Designing an antibody against an Acinetobacter cupin

The target is a cupin type-2 domain-containing protein from Acinetobacter: MTNQAFQPFKMQAHLIGLHVENFKTTIESIHNKARSQADWIIGLKDFESTQALHGHYWEKHPKGDETLLLLSGKILLSYCDGQFQNIQSVMLQAGEVIVVPQNTWHRLEVHEAGQLMFFTPAQGSKIEKVEGEADV

The starting Fv, numbered sequentially along each chain, is: VH: EVQLVESGGGLVQPGGSLRLSCAASGYTFSDYLIHWVRQAPGKGLEWIGGIDPLSDFTIFSPKFKGRFTISADTSKNTAYLQMNSLRAEDTAVYYCARFEKFSENNYWGQGTLVTVSS VL: DIQMTQSPSSLSASVGDRVTITCRASSSDSSIILHWYQQKPGKAPKLLIYSISDLKSGVPSRFSGSRSGTDFTLTISSLQPEDFATYYCQQYLYDDDPTTFGQGTKVEIK

In silico complex, binder last:
């Protein structure tokens, strides 16, 4: 079931799929992300800890930019080079938006619980586990 | 304290049907997936499938799709495994479990034995 | 789909030995998430390591997990009498819900 006009859906169990070929919107189960035919997805995440935002992993999106909208809470966004060095950080506060450029390794650390909306390429994400305390 | 308790195992003839129950307590049932995993005597663990109780979305290993169905009743904090057209190779201990991809939270029932024998 | 091959199927070791167990993926895809479990006869599996290398609270530090390419390794640095058990890996893909277990490795006393 790819689209039902005028049927409201709860974001807790869904992703919004955006399709550039026909400019259509689909409402998709959060469990079907791996098989989504959308170009972009929009999701909502409630978070209480870094683990809830998968912040123990570096992530990048080779196929496009990611937009993060923080609805509430406080998050530290870190980004780095391809060797996971030269780490830079930006604090994201409630009501703020940030764009993570395509193919940029980044991670999120929770400083205050809240809600995050993300606008992400549907496919192609890469991850690498954050190592423990690294030699600097 | 999170607890998962399976019930409904027993002896059944080939071709028969059986419904297993997984009673959950100590947490908000609709917040987490419940999985079914089986283990034949002397064999390894085999994931059957799972359910998101919030949406009733079910996920199955391809091996079990079609013969088994999974459901949940949030008013009873219980998940079910309906097994149909049972065969001798379905003889196993059946576990329900709550496990997560990114968390150490990991809870298993004690298992319930299903024996498929003529 | 990524297939996992766990090896060895069994091994014999003495108390104090260093033991390694491997799950090998069919692909080097970085999206693989992997957990390690211990199971004793008649008991449900018990999580040891989650997310490749993170030690579950209360698990002894002699257990560790690591990844090199397609190989995921559980190491017991100095085997104790209570460590004789069967060990399983469990894998996910980062963006998907299905999971699979490895075939298991039985660790027996020599």
């Amino acid at each position: 079931m790819t689209n039902q006009a005028f049927q409201p859906f709860k974001m807790q169990a869904h992703l919004i799929g955006l399709h550039v070929e026909n400019f259509k919107t689909t409402i998709e189960s959060i469990h079907n992300k791996a098989r989504s035919q959308a170009d972009w997805i929009i999701g909502l995440k409630d978070f209480e800890s870094t683990q809830a935002l998968h912040g123990h992993y570096w992530e990048k999106h080779p196929k496009g930019d990611e937009t993060l909208l923080l609805l509430s809470g406080k998050i530290l966004l870190s980004y780095c080079d391809g060797q996971f060095q030269n780490i830079q950080s930006v604090m994201l506060q409630a009501g703020e938006v940030i764009v993570v450029p395509q193919n940029t390794w980044h991670r999120l650390e929770v400083h205050e619980a809240g809600q995050l909306m993300f606008f992400t390429p549907a496919q192609g994400s890469k991850i690498e586990k954050v190592e423990g305390e690294a030699d600097v | 304290e999170v607890q998962l308790v399976e019930s409904g195992g027993g002896l059944v003839q080939p071709g028969g049907s059986l419904r297993l129950s997984c009673a959950a307590s100590g947490y908000t049932f609709s917040d987490y997936l419940i999985h079914w995993v089986r283990q034949a005597p002397g064999k390894g663990l085999e994931w059957i499938g799972g359910i998101d109780p919030l949406s009733d979305f079910t996920i199955f290993s391809p091996k079990f799709k079609g013969r088994f169905t999974i459901s949940a009743d949030t008013s009873k904090n219980t998940a079910y495994l309906q097994m149909n057209s049972l065969r001798a190779e379905d003889t196993a201990v059946y576990y329900c479990a709550r496990f997560e991809k990114f968390s150490e939270n990991n809870y298993w029932g004690q298992g319930t034995l299903v024996t498929v024998s003529s | 789909d990524i297939q996992m091959t766990q090896s060895p199927s069994s091994l014999s070791a003495s108390v104090g030995d260093r033991v390694t167990i491997t799950c090998r993926a069919s692909s080097s895809d970085s999206s693989i998430i992997l957990h390690w479990y211990q199971q004793k006869p008649g008991k449900a599996p018990k999580l040891l390591i989650y997310s490749i290398s993170d030690l579950k609270s209360g698990v002894p530090s002699r257990f560790s997990g690591s990844r090199s390419g397609t190989d995921f390794t559980l190491t017991i640095s100095s085997l104790q009498p209570e460590d004789f058990a069967t060990y399983y890996c469990q894998q996910y893909l980062y963006d998907d819900d299905p999971t699979t277990f490895g075939q298991g490795t039985k660790v027996e006393i020599k």

All structures and binding changes here are computed predictions, not observations.

1. Q: What does VH D52->S/VL P98->V do? A: It is expected to reduce affinity sharply. In CDR-H2, VH D52 hydrogen-bonds to and packs against target H31, which the shorter serine only grazes. VL V98 adds little, and the antibody shifts. The lost bond is a plausible cause, though the two mutations are not separated.

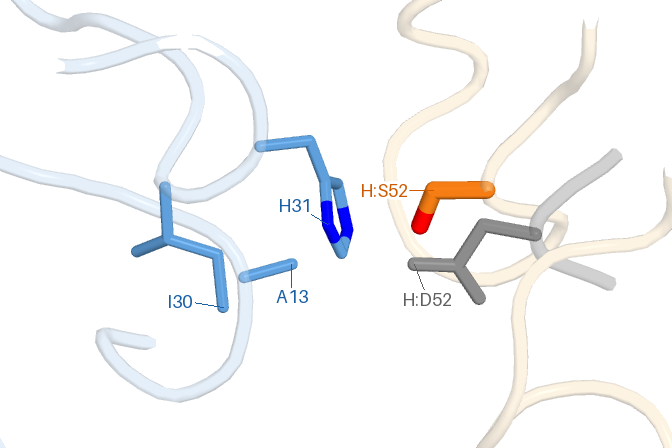
VH D52->S near target A13, I30 and H31, with the old side chain gray, the new orange and the target blue. Only one of the repeated predictions is pictured each time, with dashes for its possible hydrogen bonds; the text goes by what most predictions agree on, which may be fewer bonds.

2. Q: What about VL S51->Y/Y94->N? A: Expected affinity falls steeply, and no reliable binding mode emerges. VL S51 hydrogen-bonds to target Y57, while VL Y94, in CDR-L3, bonds to target H54 and E59 and packs against I127. Tyrosine may crowd the first site, and asparagine may underfill the second.

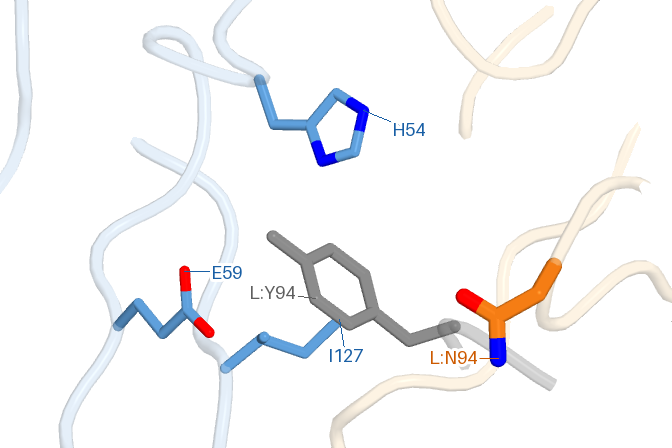
VL Y94->N, overlaid on the earlier pose, with target H54, E59 and I127.

3. Q: How does VH S103->V/VL D54->S/Y94->R fare? A: A large reduction in affinity is expected, with no dependable placement. Serine cannot keep VL D54's salt bridge to target K129, and arginine, although complementary in charge to target E59, lacks tyrosine's ring. VH S103 has little contact to lose.

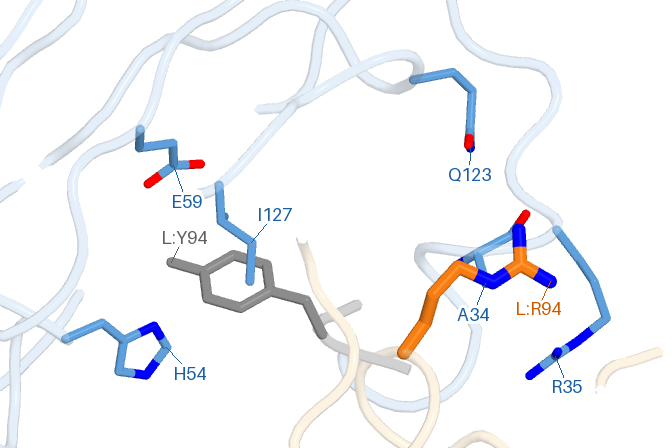
VL Y94->R, overlaid on the earlier pose, near target H54, E59 and I127.

4. Q: What follows from VH F102->L/N106->T/VL S51->E? A: This mutant is expected to enhance affinity and becomes the current lead. In CDR-L2, VL E51 keeps serine's bond to target Y57 and adds hydrogen bonds to H56 and, through backbone, K129, suggesting that a longer acceptor suits this site. In CDR-H3, VH L102 retains packing on target H54 and Y57, reaches H56 and makes a backbone hydrogen bond with Q51. VH T106 makes no lasting contact. All three carry forward.

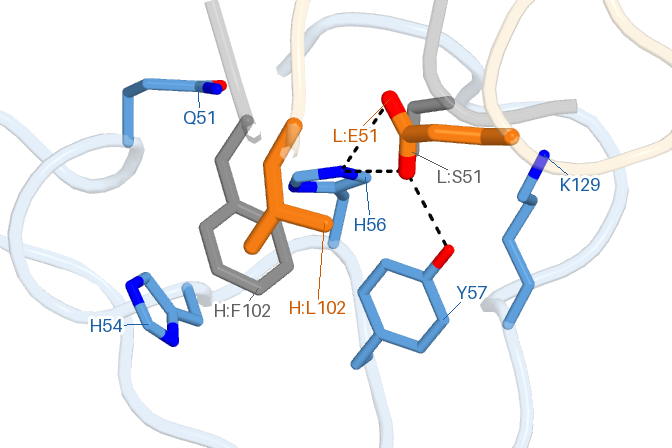
VH F102->L/VL S51->E with target Q51, H54, H56, Y57 and K129.

5. Q: What happens with VH L33->I/L102->S/VL Y94->N? A: It is expected to reduce affinity greatly, and its placement is uncertain. VH L33 rests against target H31, while VH L102 and VL Y94 both cover target H54 and Y57. Shrinking both to small polar residues probably leaves those rings poorly packed.

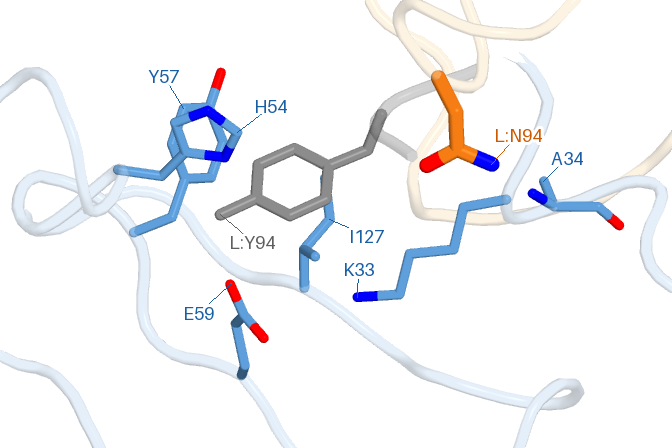
VL Y94->N, overlaid on the earlier pose, near target H54, Y57, E59 and I127.

6. Q: And VH S103->T/VL D54->E/L93->F? A: Affinity is expected to drop markedly, with no trustworthy pose. VL E54 retains the charge that pairs with target K129, and VH S103 and VL L93 only brush target Q51 and A34, respectively. Each replacement is larger, so crowding is possible, but the contacts do not explain the result.

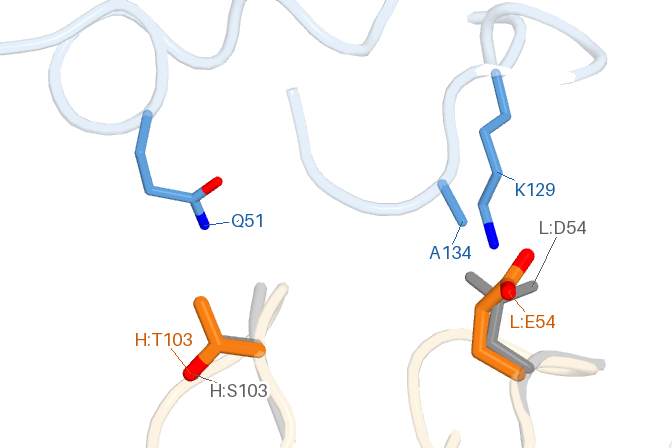
VL D54->E/VH S103->T, overlaid on the earlier pose, near target Q51 and K129.

7. Q: What does VL Y50->E/Y94->F/D95->F bring? A: Reduced affinity is expected. Without the hydroxyl, VL F94 keeps much of its packing but loses the hydrogen bonds to target H54 and E59. VL F95 trades a salt bridge with target K33 for wider packing, which apparently does not compensate. Framework position VL 50 has no stable contact either way.

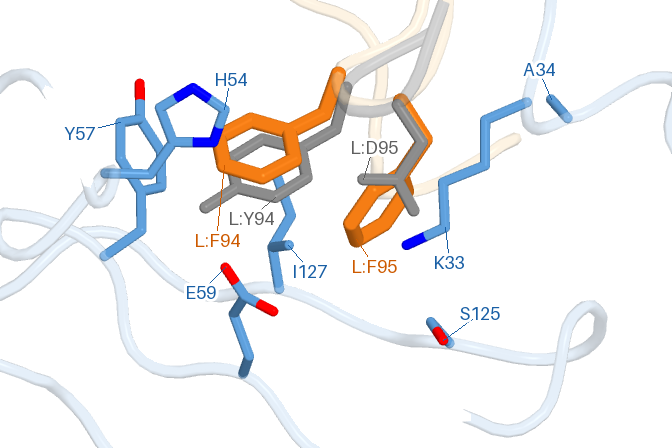
VL Y94->F/D95->F near target K33, H54, Y57, E59 and I127.

8. Q: Where does VH F57->K/L102->I take us? A: It is expected to reduce affinity. VH K57 gives up packing on target A13, H14 and S29 and only skims N32 and the like-charged R35. The beta-branched VH I102 loses target Q51 and H56. The pose moves, and VH D52's bond switches from target H31 to S29.

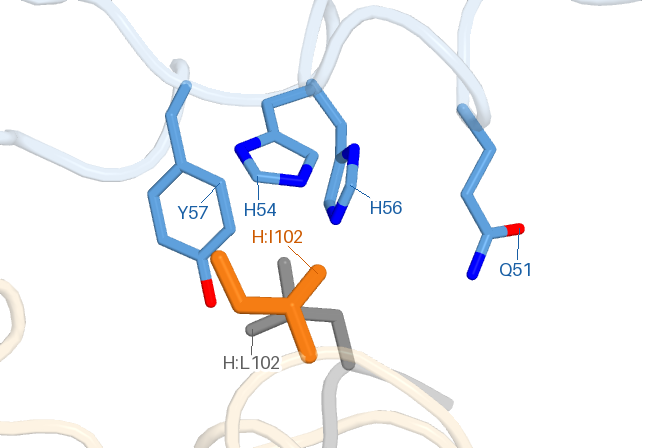
VH L102->I with target Q51, H54, H56 and Y57.

9. Q: What about VH F57->I/VL S53->D/P98->V? A: Enhanced affinity is expected, making this the current lead. VL D53 turns a glancing contact with target K129 into a salt bridge, beside the one from VL D54. VH I57 keeps target A13 and H14 while exchanging S29 for H31. VL V98 packs against target R35, and VL D95 gains a backbone hydrogen bond with target A34. The added charge pairing likely helps, but no mutation is tested alone.

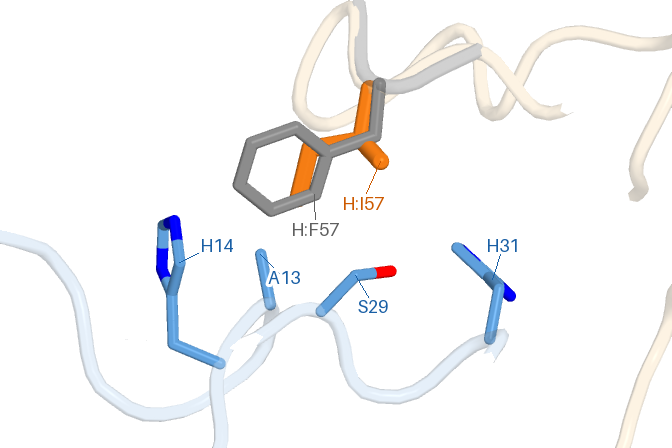
VH F57->I with target A13, H14, S29 and H31.

10. Q: How does VH D31->N/S55->D compare? A: Affinity is expected to stay about the same, so the current lead stands. VH 31 has no persistent contact with either residue. VH D55 meets target K10 without forming a salt bridge, while VL D96 loses its packing on target N32.

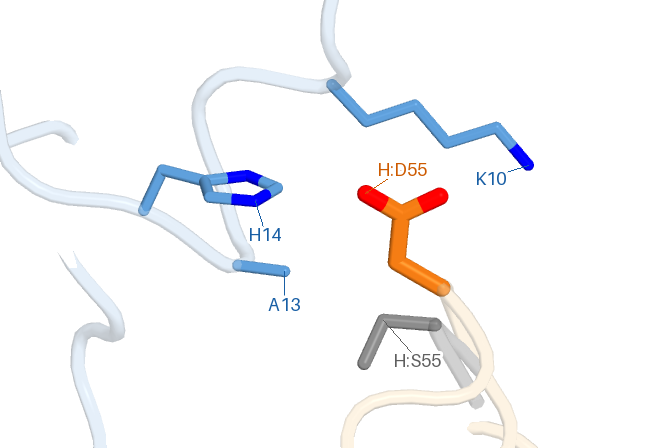
VH S55->D near target K10, A13 and H14.

11. Q: What comes of VH D52->S/I57->F/L102->F? A: The expected effect is reduced affinity. VH S52 touches target H31 without hydrogen-bonding to it, and VH F57 leaves target A13 and H14 for S29 and N32. Either VH 102 residue packs on target H54 and Y57, which points toward the CDR-H2 mutations.

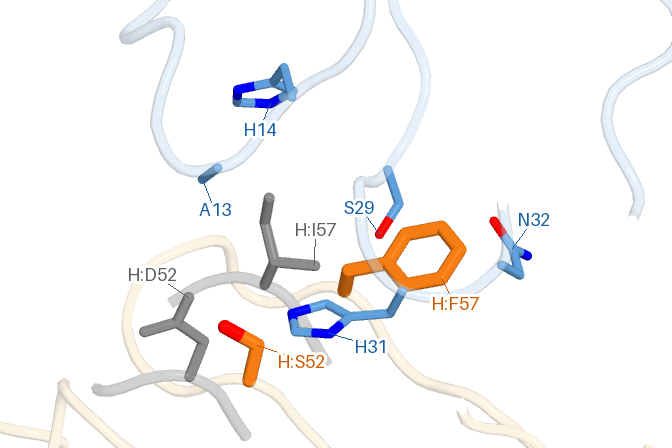
VH D52->S/I57->F near target A13, H14, S29, H31 and N32.

12. Q: And VH D52->S/VL I33->Q/E51->Y? A: This combination is expected to reduce affinity severely and yields no credible pose. It removes the carboxylates that bond to target H31, H56 and Y57, and makes VL 33, a hydrophobic neighbor of target Y57, polar. Both ends of the interface probably suffer.

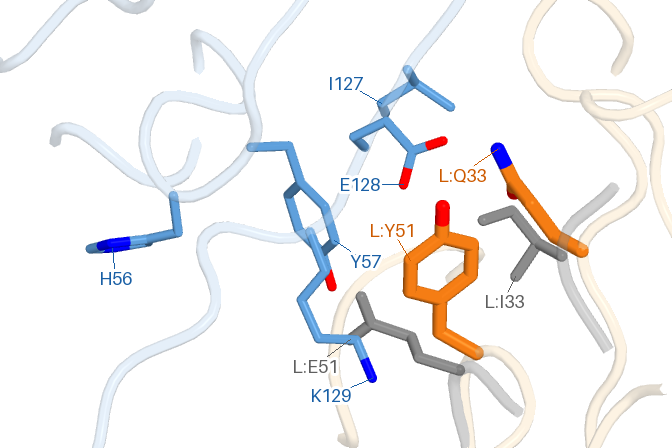
VL I33->Q/E51->Y near target H56, Y57 and K129.

13. Q: What does VH E100->Y/VL D53->E/Y94->L do? A: Expected affinity declines. VL L94, like phenylalanine, packs without bonding to target H54 or E59. VL E53 loses the salt bridge to target K129 despite keeping its charge, so length seems to matter. VH Y100 finds no steady partner, and VL E51 loses its bond to target H56.

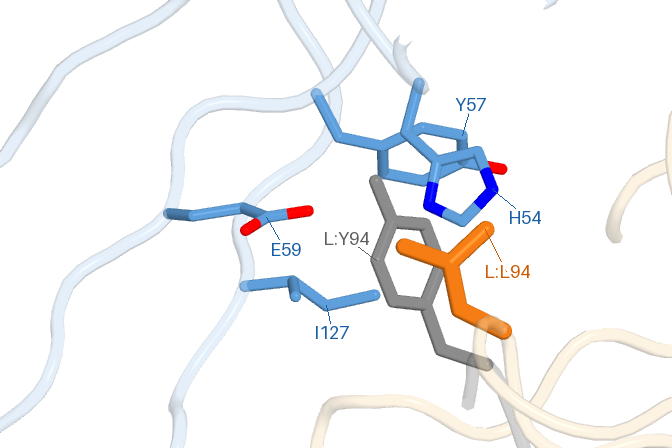
VL Y94->L with target H54, Y57, E59 and I127.

14. Q: How does VH D52->S/S55->D fare? A: It is expected to reduce affinity. The hydrogen bond to target H31 disappears, and VH I57 loses its packing on target A13, H14 and H31. Since VH S55->D was part of an essentially neutral pair in mutant 10, VH D52->S is the likelier cause.

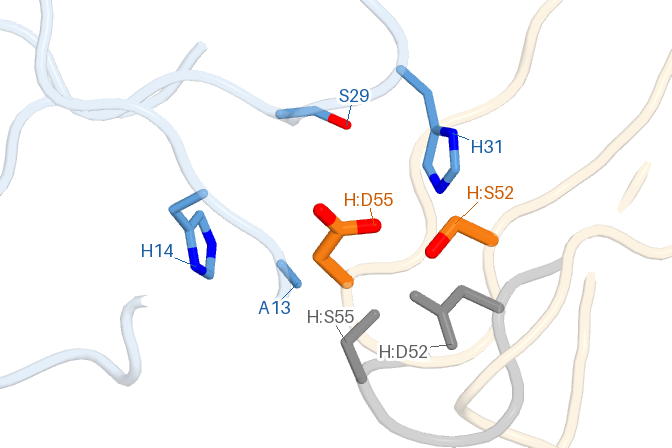
VH D52->S/S55->D near target A13, H14, S29 and H31.

15. Q: What happens with VH I57->F/VL E51->S/D97->E? A: A large loss of affinity is expected. VL S51 no longer reaches target H56, and VL E97 keeps one hydrogen bond to target H31 but loses the backbone-to-backbone one. VH F57 again favors target S29 and N32. As the antibody shifts, VH D52 loses its bond to target H31, and VL I33 and Y94 slip off target Y57.

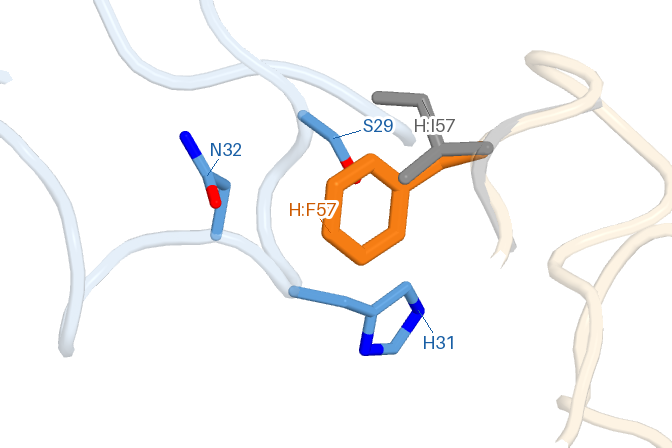
VH I57->F, with the old binder overlaid on the new pose, near target S29, H31 and N32.

16. Q: What about VL S31->T/V98->P? A: The pair is expected to enhance affinity and is kept. In CDR-L1, VL T31 packs against target I127, which serine only grazes, plausibly through its extra methyl group. Restoring VL P98 gives up packing on target R35 but may stiffen CDR-L3. VL L93 now packs on target A34, while VL D95 loses its backbone bond there.

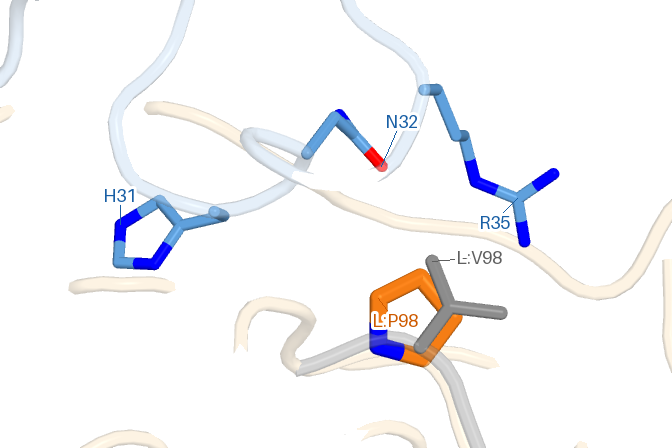
VL V98->P near target H31, N32 and R35.

Mutant 16 is the best overall, with a confidently modelled interface and much higher expected affinity than the start. It carries VH F57->I/F102->L/N106->T and VL S31->T/S51->E/S53->D: VH: EVQLVESGGGLVQPGGSLRLSCAASGYTFSDYLIHWVRQAPGKGLEWIGGIDPLSDITIFSPKFKGRFTISADTSKNTAYLQMNSLRAEDTAVYYCARFEKLSENTYWGQGTLVTVSS VL: DIQMTQSPSSLSASVGDRVTITCRASSSDSTIILHWYQQKPGKAPKLLIYEIDDLKSGVPSRFSGSRSGTDFTLTISSLQPEDFATYYCQQYLYDDDPTTFGQGTKVEIK

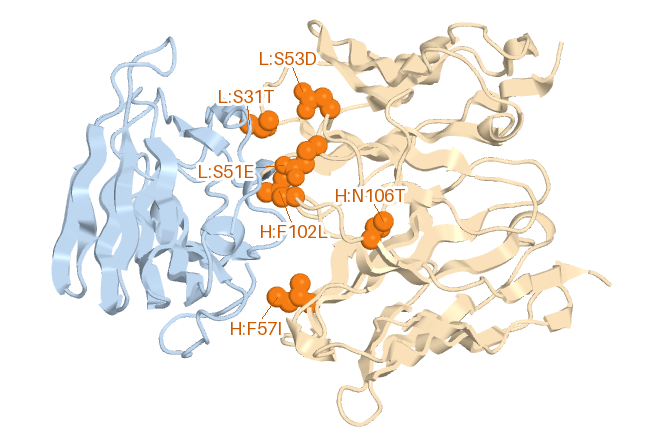
The final complex, with the target pale blue, the binder pale orange and side chains that differ from the start as orange spheres.

What does this target want? The predictions favor acidic residues facing its basic ones: VL D53 and D54 at target K129, VL D95 at target K33, and VL D1 and D96 at target R35. Target H31 suits hydrogen bonds from VH D52 and VL D97, flanked by aliphatic VH L33 and I57. Around target H54, H56, Y57 and E59, they favor VL Y94 for its ring and hydroxyl, VL E51 for its reach, and VH L102 and VL I33 for packing. VL T31 covers target I127.

The predictions argue against replacing VL Y94, shortening VH D52 to serine, putting tyrosine at VL 51, or assuming that glutamate can stand in for aspartate. Every mutant changes several residues at once, so these preferences remain inferences.